# Side-chain recognition in a minibinder for a Gordonia ribonuclease P protein

The target is the protein component of ribonuclease P from Gordonia: MNSAHRIHRGSDFKRTLSQGMRIRTPDLDVHRLEVVPAWPHRSRSDLALSGGPRLGMIVSKKVGNSVVRHRVARRIRAAFRDTVLPQCDSETYLVVRARPSAANRTSVELAEQLSRAVRR

The starting design is a minibinder of 63 residues: MTISEFADNWDAPEAEDLRIAVAAGLAYKYGYNDDGYISPDDYSLEQLRAAYEAFERYERENQ

Structure prediction before any mutation:
């Protein structure tokens, strides 16, 4: 995954999970946080300005073995690239947790779910 | 809920606060795997506790 579109800080990961909007789809739990530019000048320097959206993924053993989990993660990443990157004009943080049923879904099917989760 | 109880109940609704803290801790301490995701089940109970505690310490020190 392109490192420019990954959530790098644990605090941003936690903030997305705890404060983000939770959007449940048939095969994914999506947490979406729109990062608002901070008003103090220093706080604005802590944001990934104009970097585009960022993704974190959680895939547990309930999804499947290592091969299955890697495949699901790659499909979610492809879905993110194909649907989220083109649509998002702001700093959007997504943490996506795969439900066990995601193991049975194609990249296209997951992309449709992510597209719905990011449309407002 | 303890981390030991959590390991058996990762997806339970009542585990949400600890799940968030542990996931953040794993991202902080161990990062993502080569495919760019976090799998809590790839870690021992001691590793989960270590990640949780390291991130809690980090947040305290960087408030």

The site spans a target helix bearing Gly10, Phe13, Lys14 and Leu17, a strand running from Leu55 to Ile58, and a basic region around Lys61, Lys62 and Arg69. The binder sets its second and third helices against the target helix, while the loop between them follows the strand toward the basic region.

All structures and outcomes here come from computational prediction, and none reflects a measured affinity. Each trial makes one binder mutation in the reference, the best design so far, which is initially the starting design.

## Trial 1: p.Ile38Tyr

Binder loop residue Ile38 rests against target Phe13 and forms backbone hydrogen bonds with target Met57 and Val59. With tyrosine here, predicted affinity falls, and isoleucine stays. The mutant cannot be placed reliably on the target, so its contacts are unknown. The larger ring may not fit beside the paired backbones.

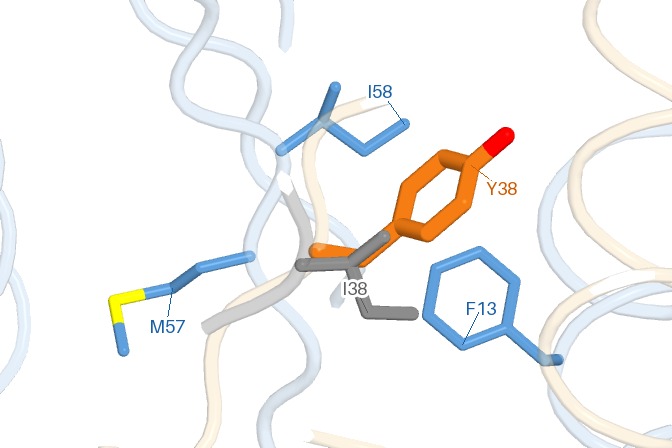
Mutation p.Ile38Tyr, with the old side chain gray, the new one orange, and target Phe13, Met57 and Ile58 blue. Here and below, any dashes link polar atoms that lie close in one sampled model; the text goes by what most predictions agree on, which may be fewer bonds.

## Trial 2: p.Tyr28Asn

Tyr28, in the binder's second helix, only grazes target Gly10. Asparagine ranks about the same and is not retained. It keeps that faint contact, while binder Tyr32 loses touch with target Gly56. The ring at position 28 apparently contributes little.

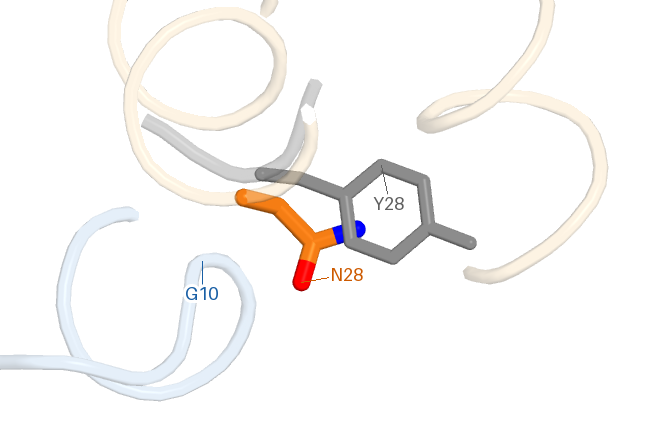
Mutation p.Tyr28Asn beside target Gly10.

## Trial 3: p.Arg60Glu

Arg60, in the binder's third helix, has no persistent partner on the target. Reversing its charge leaves predicted affinity level, and the reference stands. Glutamate also finds no partner, which probably explains the indifference, although binder Tyr37 loses contact with target His70.

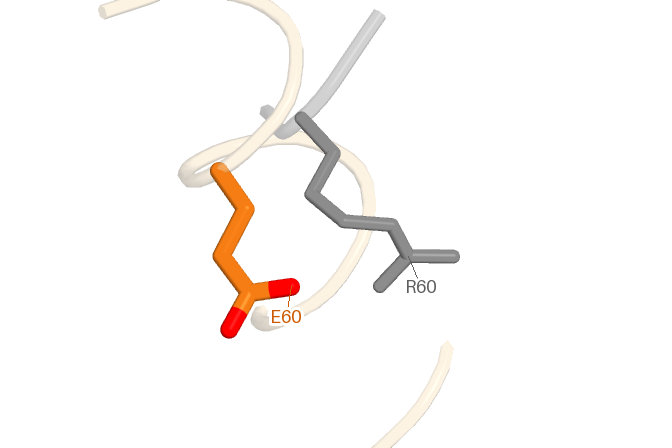
Mutation p.Arg60Glu, with no target residue near enough to draw.

## Trial 4: p.Tyr32Ser

Binder loop residue Tyr32 lies against target Arg6, Ile7, Phe13 and Gly56 and hydrogen-bonds to the Ile7 backbone. The serine variant is a comparable predicted binder, so tyrosine remains. Binder Ser32 and Asn33 hydrogen-bond to target Arg6, and binder Asp35 gains a salt bridge with target Arg77. These polar links may offset the loss of the ring.

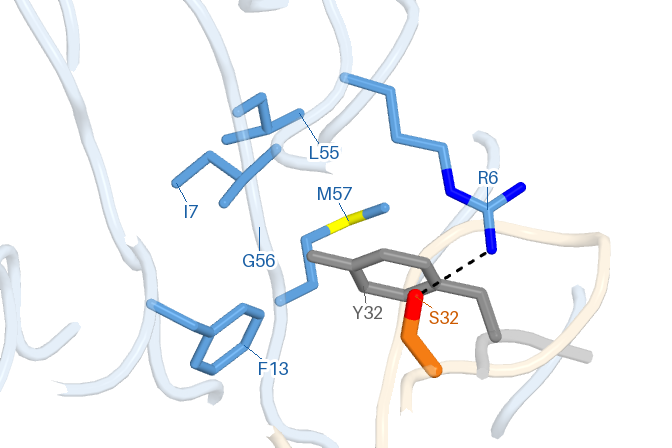
Mutation p.Tyr32Ser among target Arg6, Ile7, Phe13 and Gly56.

## Trial 5: p.Ser39Gln

In the same binder loop, Ser39 hydrogen-bonds to target Arg69 and the backbone of target Val59. Predicted affinity rises sharply with glutamine, and this variant becomes the reference.

Gln39 gives up the Val59 bond but lies along Arg69 while still hydrogen-bonding to it. Binder Tyr37 also gains a hydrogen bond to that arginine, and binder Asp42 shifts its salt bridge from Arg69 to target Lys61. The longer side chain probably suits arginine by offering both an amide for its charged tip and methylene groups for packing.

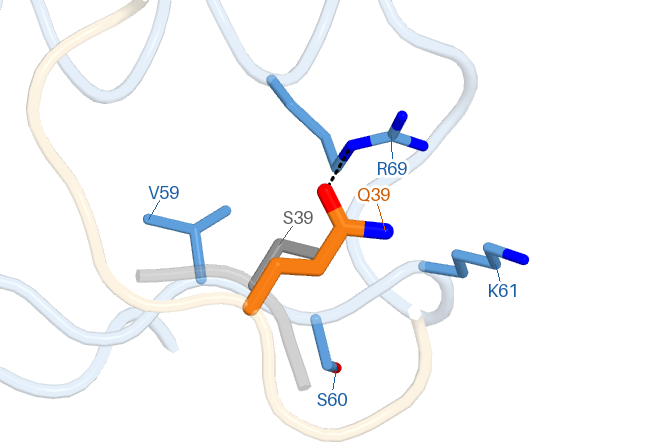
Mutation p.Ser39Gln with target Val59, Ser60, Lys61 and Arg69.

## Trial 6: p.Ala23Leu

Ala23, in the binder's second helix, scarcely reaches target Phe13, Leu17 and Ile58. Leucine gives a better predicted binder and is carried forward. It settles against Leu17 and Ile58, plausibly filling hydrophobic space that a methyl group leaves open. Binder Arg19 also no longer sits near the like charge of target Arg97, though the salt bridge from binder Asp42 to target Lys61 disappears.

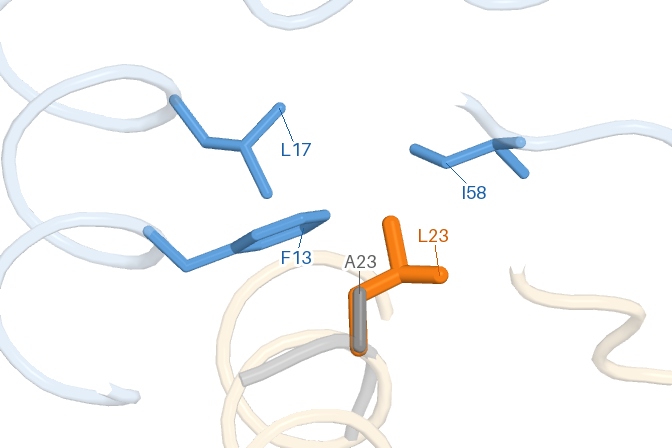
Mutation p.Ala23Leu facing target Phe13, Leu17 and Ile58.

## Trial 7: p.Tyr32Asp

Binder Tyr32 still touches target Arg6, Ile7, Phe13 and Gly56 and bonds to the Ile7 backbone. Aspartate ranks far worse and is discarded. Those contacts give way to a salt bridge with Arg6, and binder Tyr37 loses its hydrogen bond to target Arg69.

Since serine is tolerated, albeit in an earlier reference, ring loss alone is an unlikely explanation. The cost may lie in stripping water from a carboxylate beside a largely nonpolar patch.

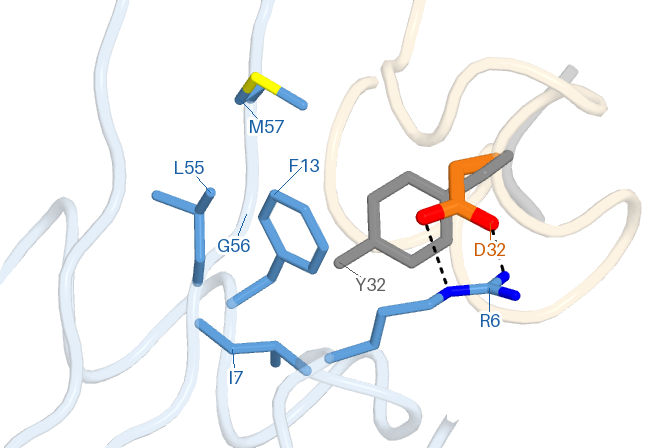
Mutation p.Tyr32Asp among target Arg6, Ile7, Phe13 and Gly56.

## Trial 8: p.Asp42Gln

Binder loop residue Asp42 now only brushes target Lys61. Glutamine is expected neither to help nor to hurt, and the reference is unchanged. It makes no lasting contact, and binder Asp41 loses its hydrogen bond to the Lys61 backbone. The charge at position 42 seems dispensable.

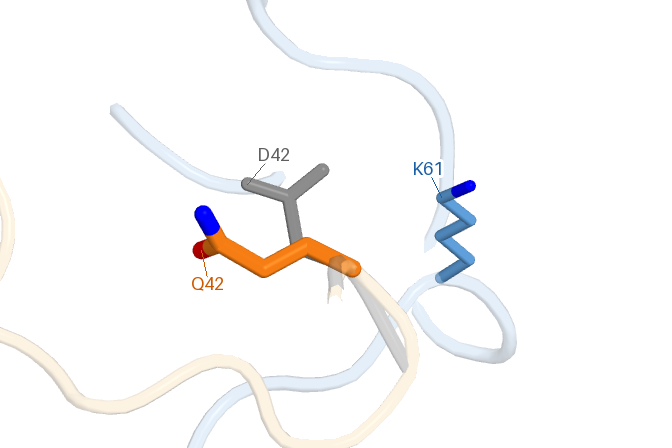
Mutation p.Asp42Gln near target Lys61.

## Trial 9: p.Phe55Met

From the binder's third helix, Phe55 covers target Gly10, Ser11 and Lys14. Predicted affinity hardly moves with methionine, which is not adopted. Met55 keeps Gly10 and Ser11 but misses Lys14, suggesting that a flexible nonpolar chain covers enough of this surface.

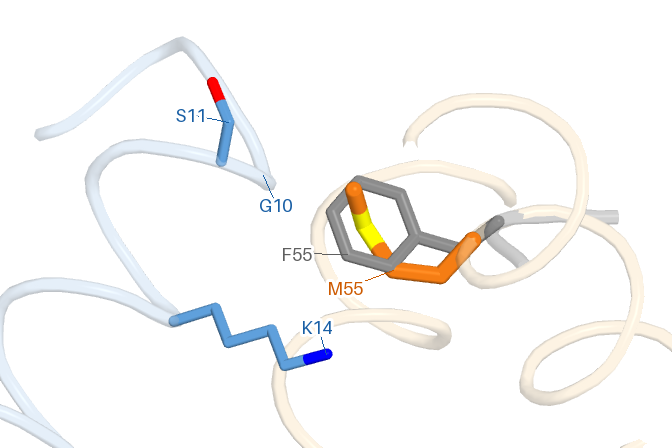
Mutation p.Phe55Met against target Gly10, Ser11 and Lys14.

## Trial 10: p.Ala27Val

Binder Ala27, a helical turn beyond Leu23, touches target Phe13. Valine is expected to help and joins the reference. It contacts target Gly10 as well as Phe13, and binder Leu23 now meets Phe13 too. The added methyl groups likely tighten the hydrophobic cluster around that ring. Binder Arg19 is also no longer close to target Arg22, which may ease repulsion.

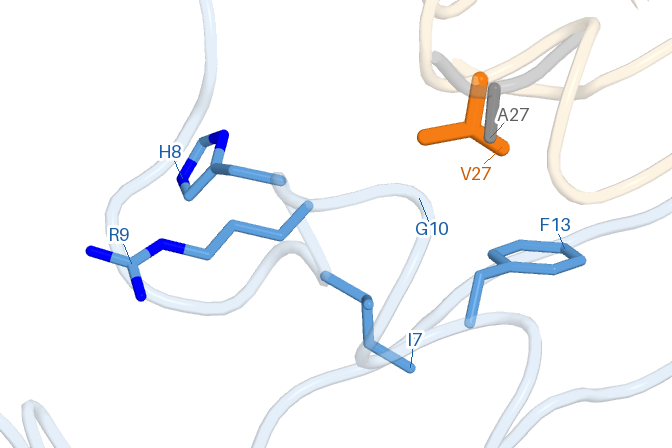
Mutation p.Ala27Val with target Ile7 through Gly10 and Phe13.

## Trial 11: p.Ile38Leu

In this reference, binder Ile38 engages target Met57 and Val59 through backbone hydrogen bonds alone. Leucine ranks about equally, and isoleucine is kept. Leu38 preserves the bonds and adds contacts with target Phe13 and Ile58. Taken with the tyrosine result, this suggests that the position needs a moderately sized side chain compatible with backbone pairing.

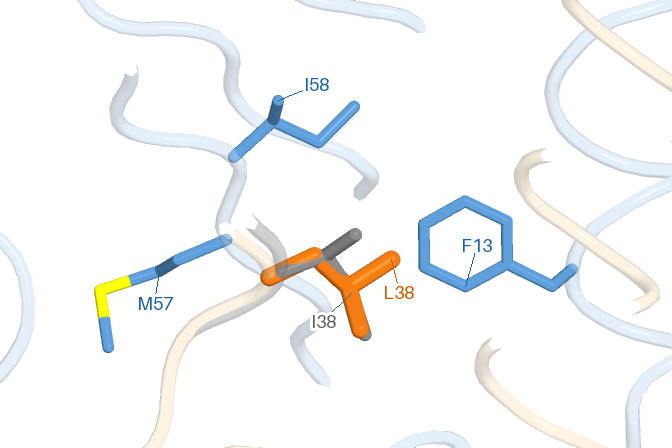
Mutation p.Ile38Leu beside target Phe13, Met57 and Ile58.

## Trial 12: p.Ala24Gln

Ala24, in the binder's second helix, sits against target Lys14. Glutamine makes a much poorer predicted binder, so alanine stays. Gln24 touches target Gly10 as well as Lys14, while binder Tyr32 no longer rests on target Ile7. The helices may approach too closely here to admit a long side chain without disturbing nearby packing.

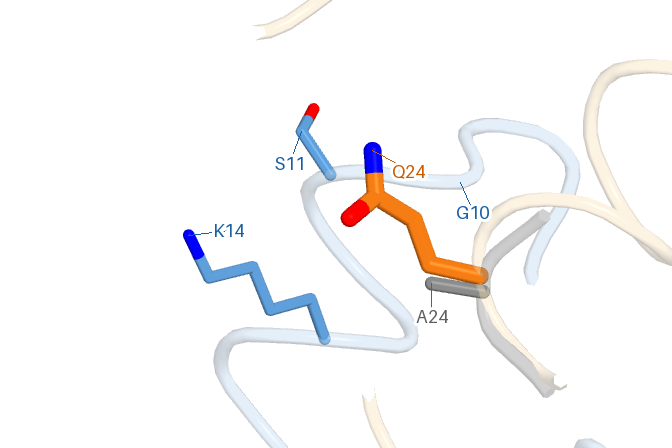
Mutation p.Ala24Gln facing target Gly10, Ser11 and Lys14.

## Trial 13: p.Phe55Ile

Binder Phe55, lying over target Gly10, Ser11 and Lys14, is changed to isoleucine. The ranking is essentially unaltered, and the reference holds. Ile55 reaches only Gly10. Binder Leu23 loses target Phe13 and Ile58, while binder Ile38 picks up the latter. As with methionine, the aromatic ring appears optional.

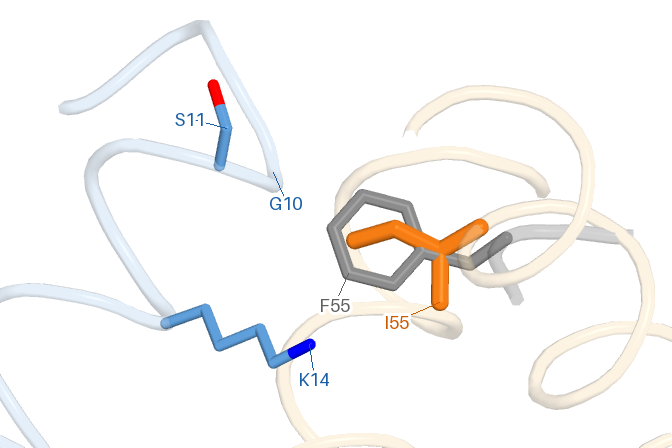
Mutation p.Phe55Ile with target Gly10, Ser11 and Lys14.

## Trial 14: p.Glu59Gln

Glu59, in the binder's third helix, forms a salt bridge with target Lys14. Removing the charge leaves predicted affinity about where it was, and glutamate is retained. Gln59 hydrogen-bonds to the same lysine, probably an adequate substitute because water competes for such ion pairs and limits their value.

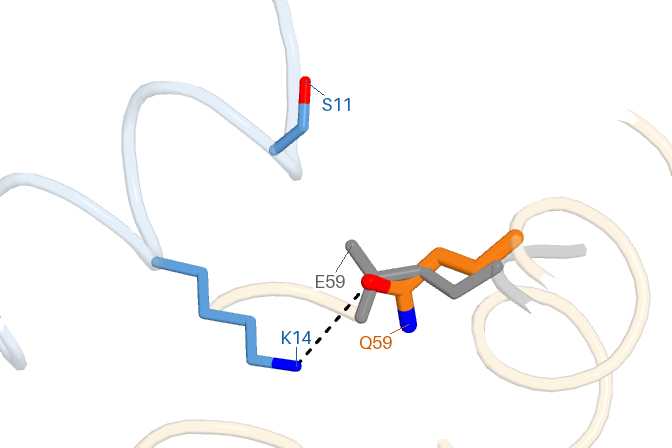
Mutation p.Glu59Gln near target Ser11 and Lys14.

## Trial 15: p.Val27Met

Binder Val27 contacts target Gly10 and Phe13. Methionine yields a similar predicted binder and does not displace it. Met27 keeps Phe13 and trades Gly10 for target His8 and Arg9, while binder Leu23 loses Phe13. The gains and losses plausibly cancel, with either nonpolar side chain covering the ring.

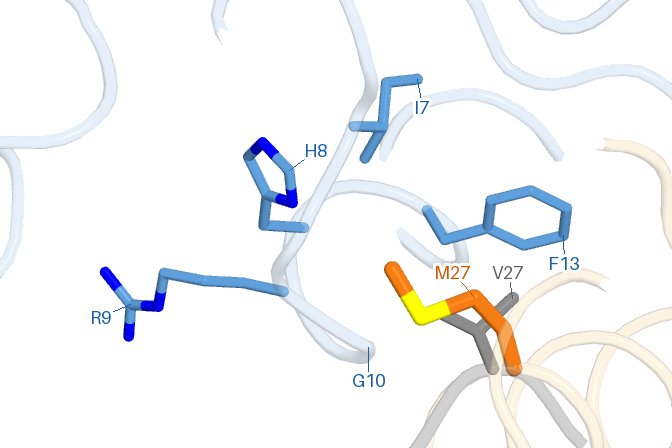
Mutation p.Val27Met with target His8, Arg9, Gly10 and Phe13.

## Trial 16: p.Asp11Trp

Asp11, in the loop before the binder's second helix, makes a salt bridge with target Lys62. Tryptophan brings no clear change in predicted affinity and is set aside. Its ring lies against target Ile58 and Arg97, so new packing may compensate for the lost ion pair.

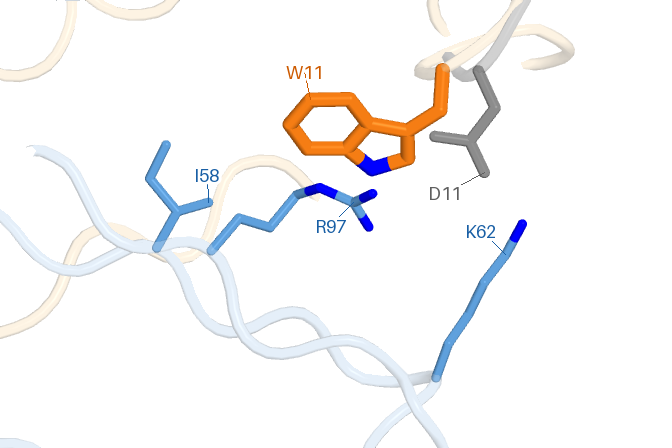
Mutation p.Asp11Trp among target Ile58, Lys62 and Arg97.

## Trial 17: p.Ile20Asn

Ile20, in the binder's second helix, leans on target Lys14, Leu17 and Ser18. The asparagine variant ranks alongside the reference without replacing it. Asn20 keeps Leu17 and hydrogen-bonds to Ser18, while binder Glu56 takes over the Lys14 salt bridge from Glu59. This partly polar surface seems to accept either chemistry.

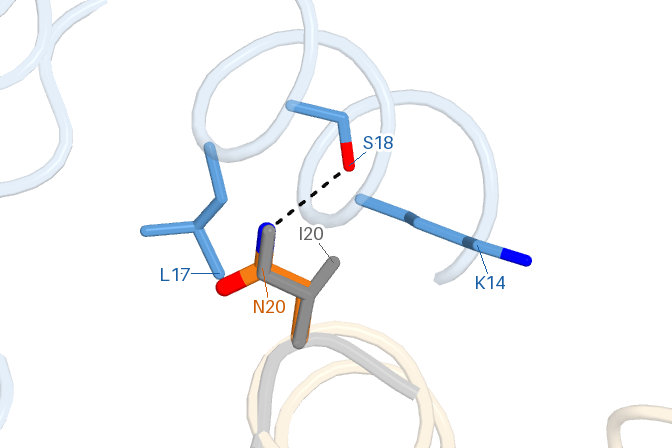
Mutation p.Ile20Asn beside target Lys14, Leu17 and Ser18.

## Trial 18: p.Ala24Glu

Binder Ala24, in contact with target Lys14, is changed to glutamate. Predicted affinity falls steeply, and the mutation is dropped. No trustworthy arrangement of the complex emerges, so contacts cannot explain the result. The parallel with glutamine points to crowding, which an opposite charge near lysine apparently cannot overcome.

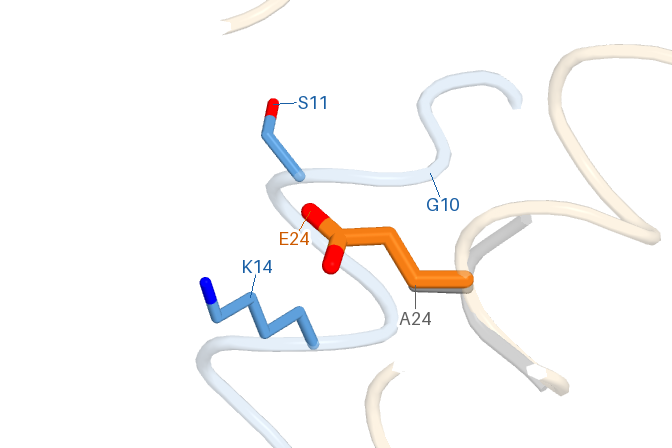
Mutation p.Ala24Glu with target Gly10, Ser11 and Lys14.

## Trial 19: p.Val27Glu

Binder Val27, against target Gly10 and Phe13, is changed to glutamate. The mutation is expected to hurt, and valine remains. Glu27 still touches Phe13 and hydrogen-bonds to the Gly10 backbone, while binder Leu23 loses Phe13. Methionine incurs that same loss without penalty, so the likelier cause is a charge within the hydrophobic cluster.

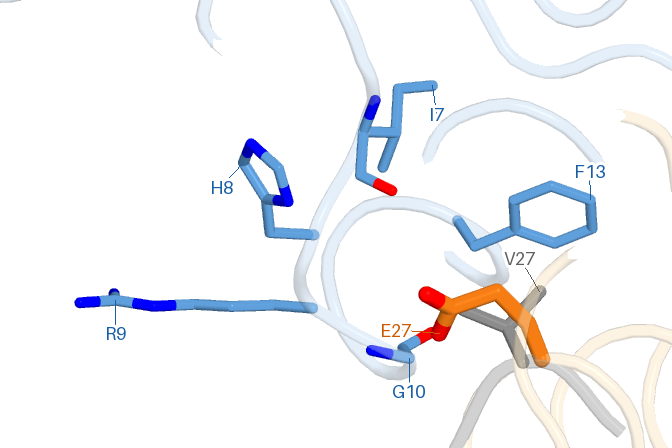
Mutation p.Val27Glu with target Ile7 through Gly10 and Phe13.

## What the target favors in a binder

The best design overall carries p.Ser39Gln, p.Ala23Leu and p.Ala27Val: MTISEFADNWDAPEAEDLRIAVLAGLVYKYGYNDDGYIQPDDYSLEQLRAAYEAFERYERENQ

It ranks far better than the starting design, and its interface is predicted with confidence.

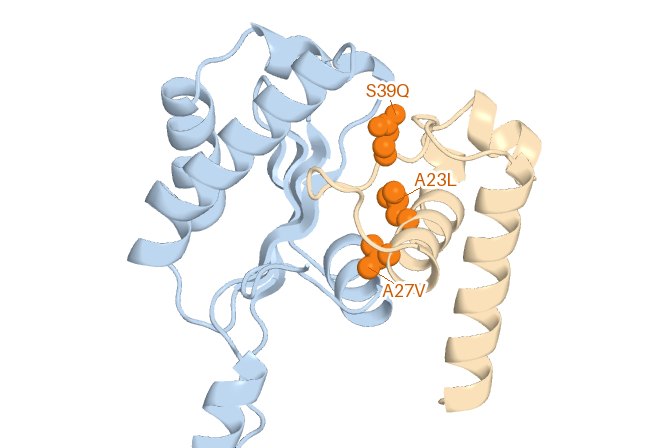
The final complex, with the target pale blue, the binder pale orange, and side chains that differ from the start as orange spheres.

The predictions favor nonpolar coverage of target Phe13, Leu17 and Ile58, supplied by leucine at binder position 23 and valine or methionine at 27. Between them, position 24 does best as alanine among the residues tried. In the binder loop, they favor isoleucine or leucine at 38, its backbone paired with target Met57 and Val59, and glutamine at 39 against target Arg69. Binder Asp35, Tyr37, Pro40 and Asp41 also make contacts, but their preferences are untested.

Binder positions 11, 20, 28, 42, 55, 59 and 60 tolerate the substitutions tried. The predictions disfavor long side chains at 24, tyrosine at 38, and acidic residues at 27 or 32. Although the site is rich in lysine and arginine, none of the added negative charges improves predicted affinity, and the modelled gains come with side chains that fit their local surface more fully.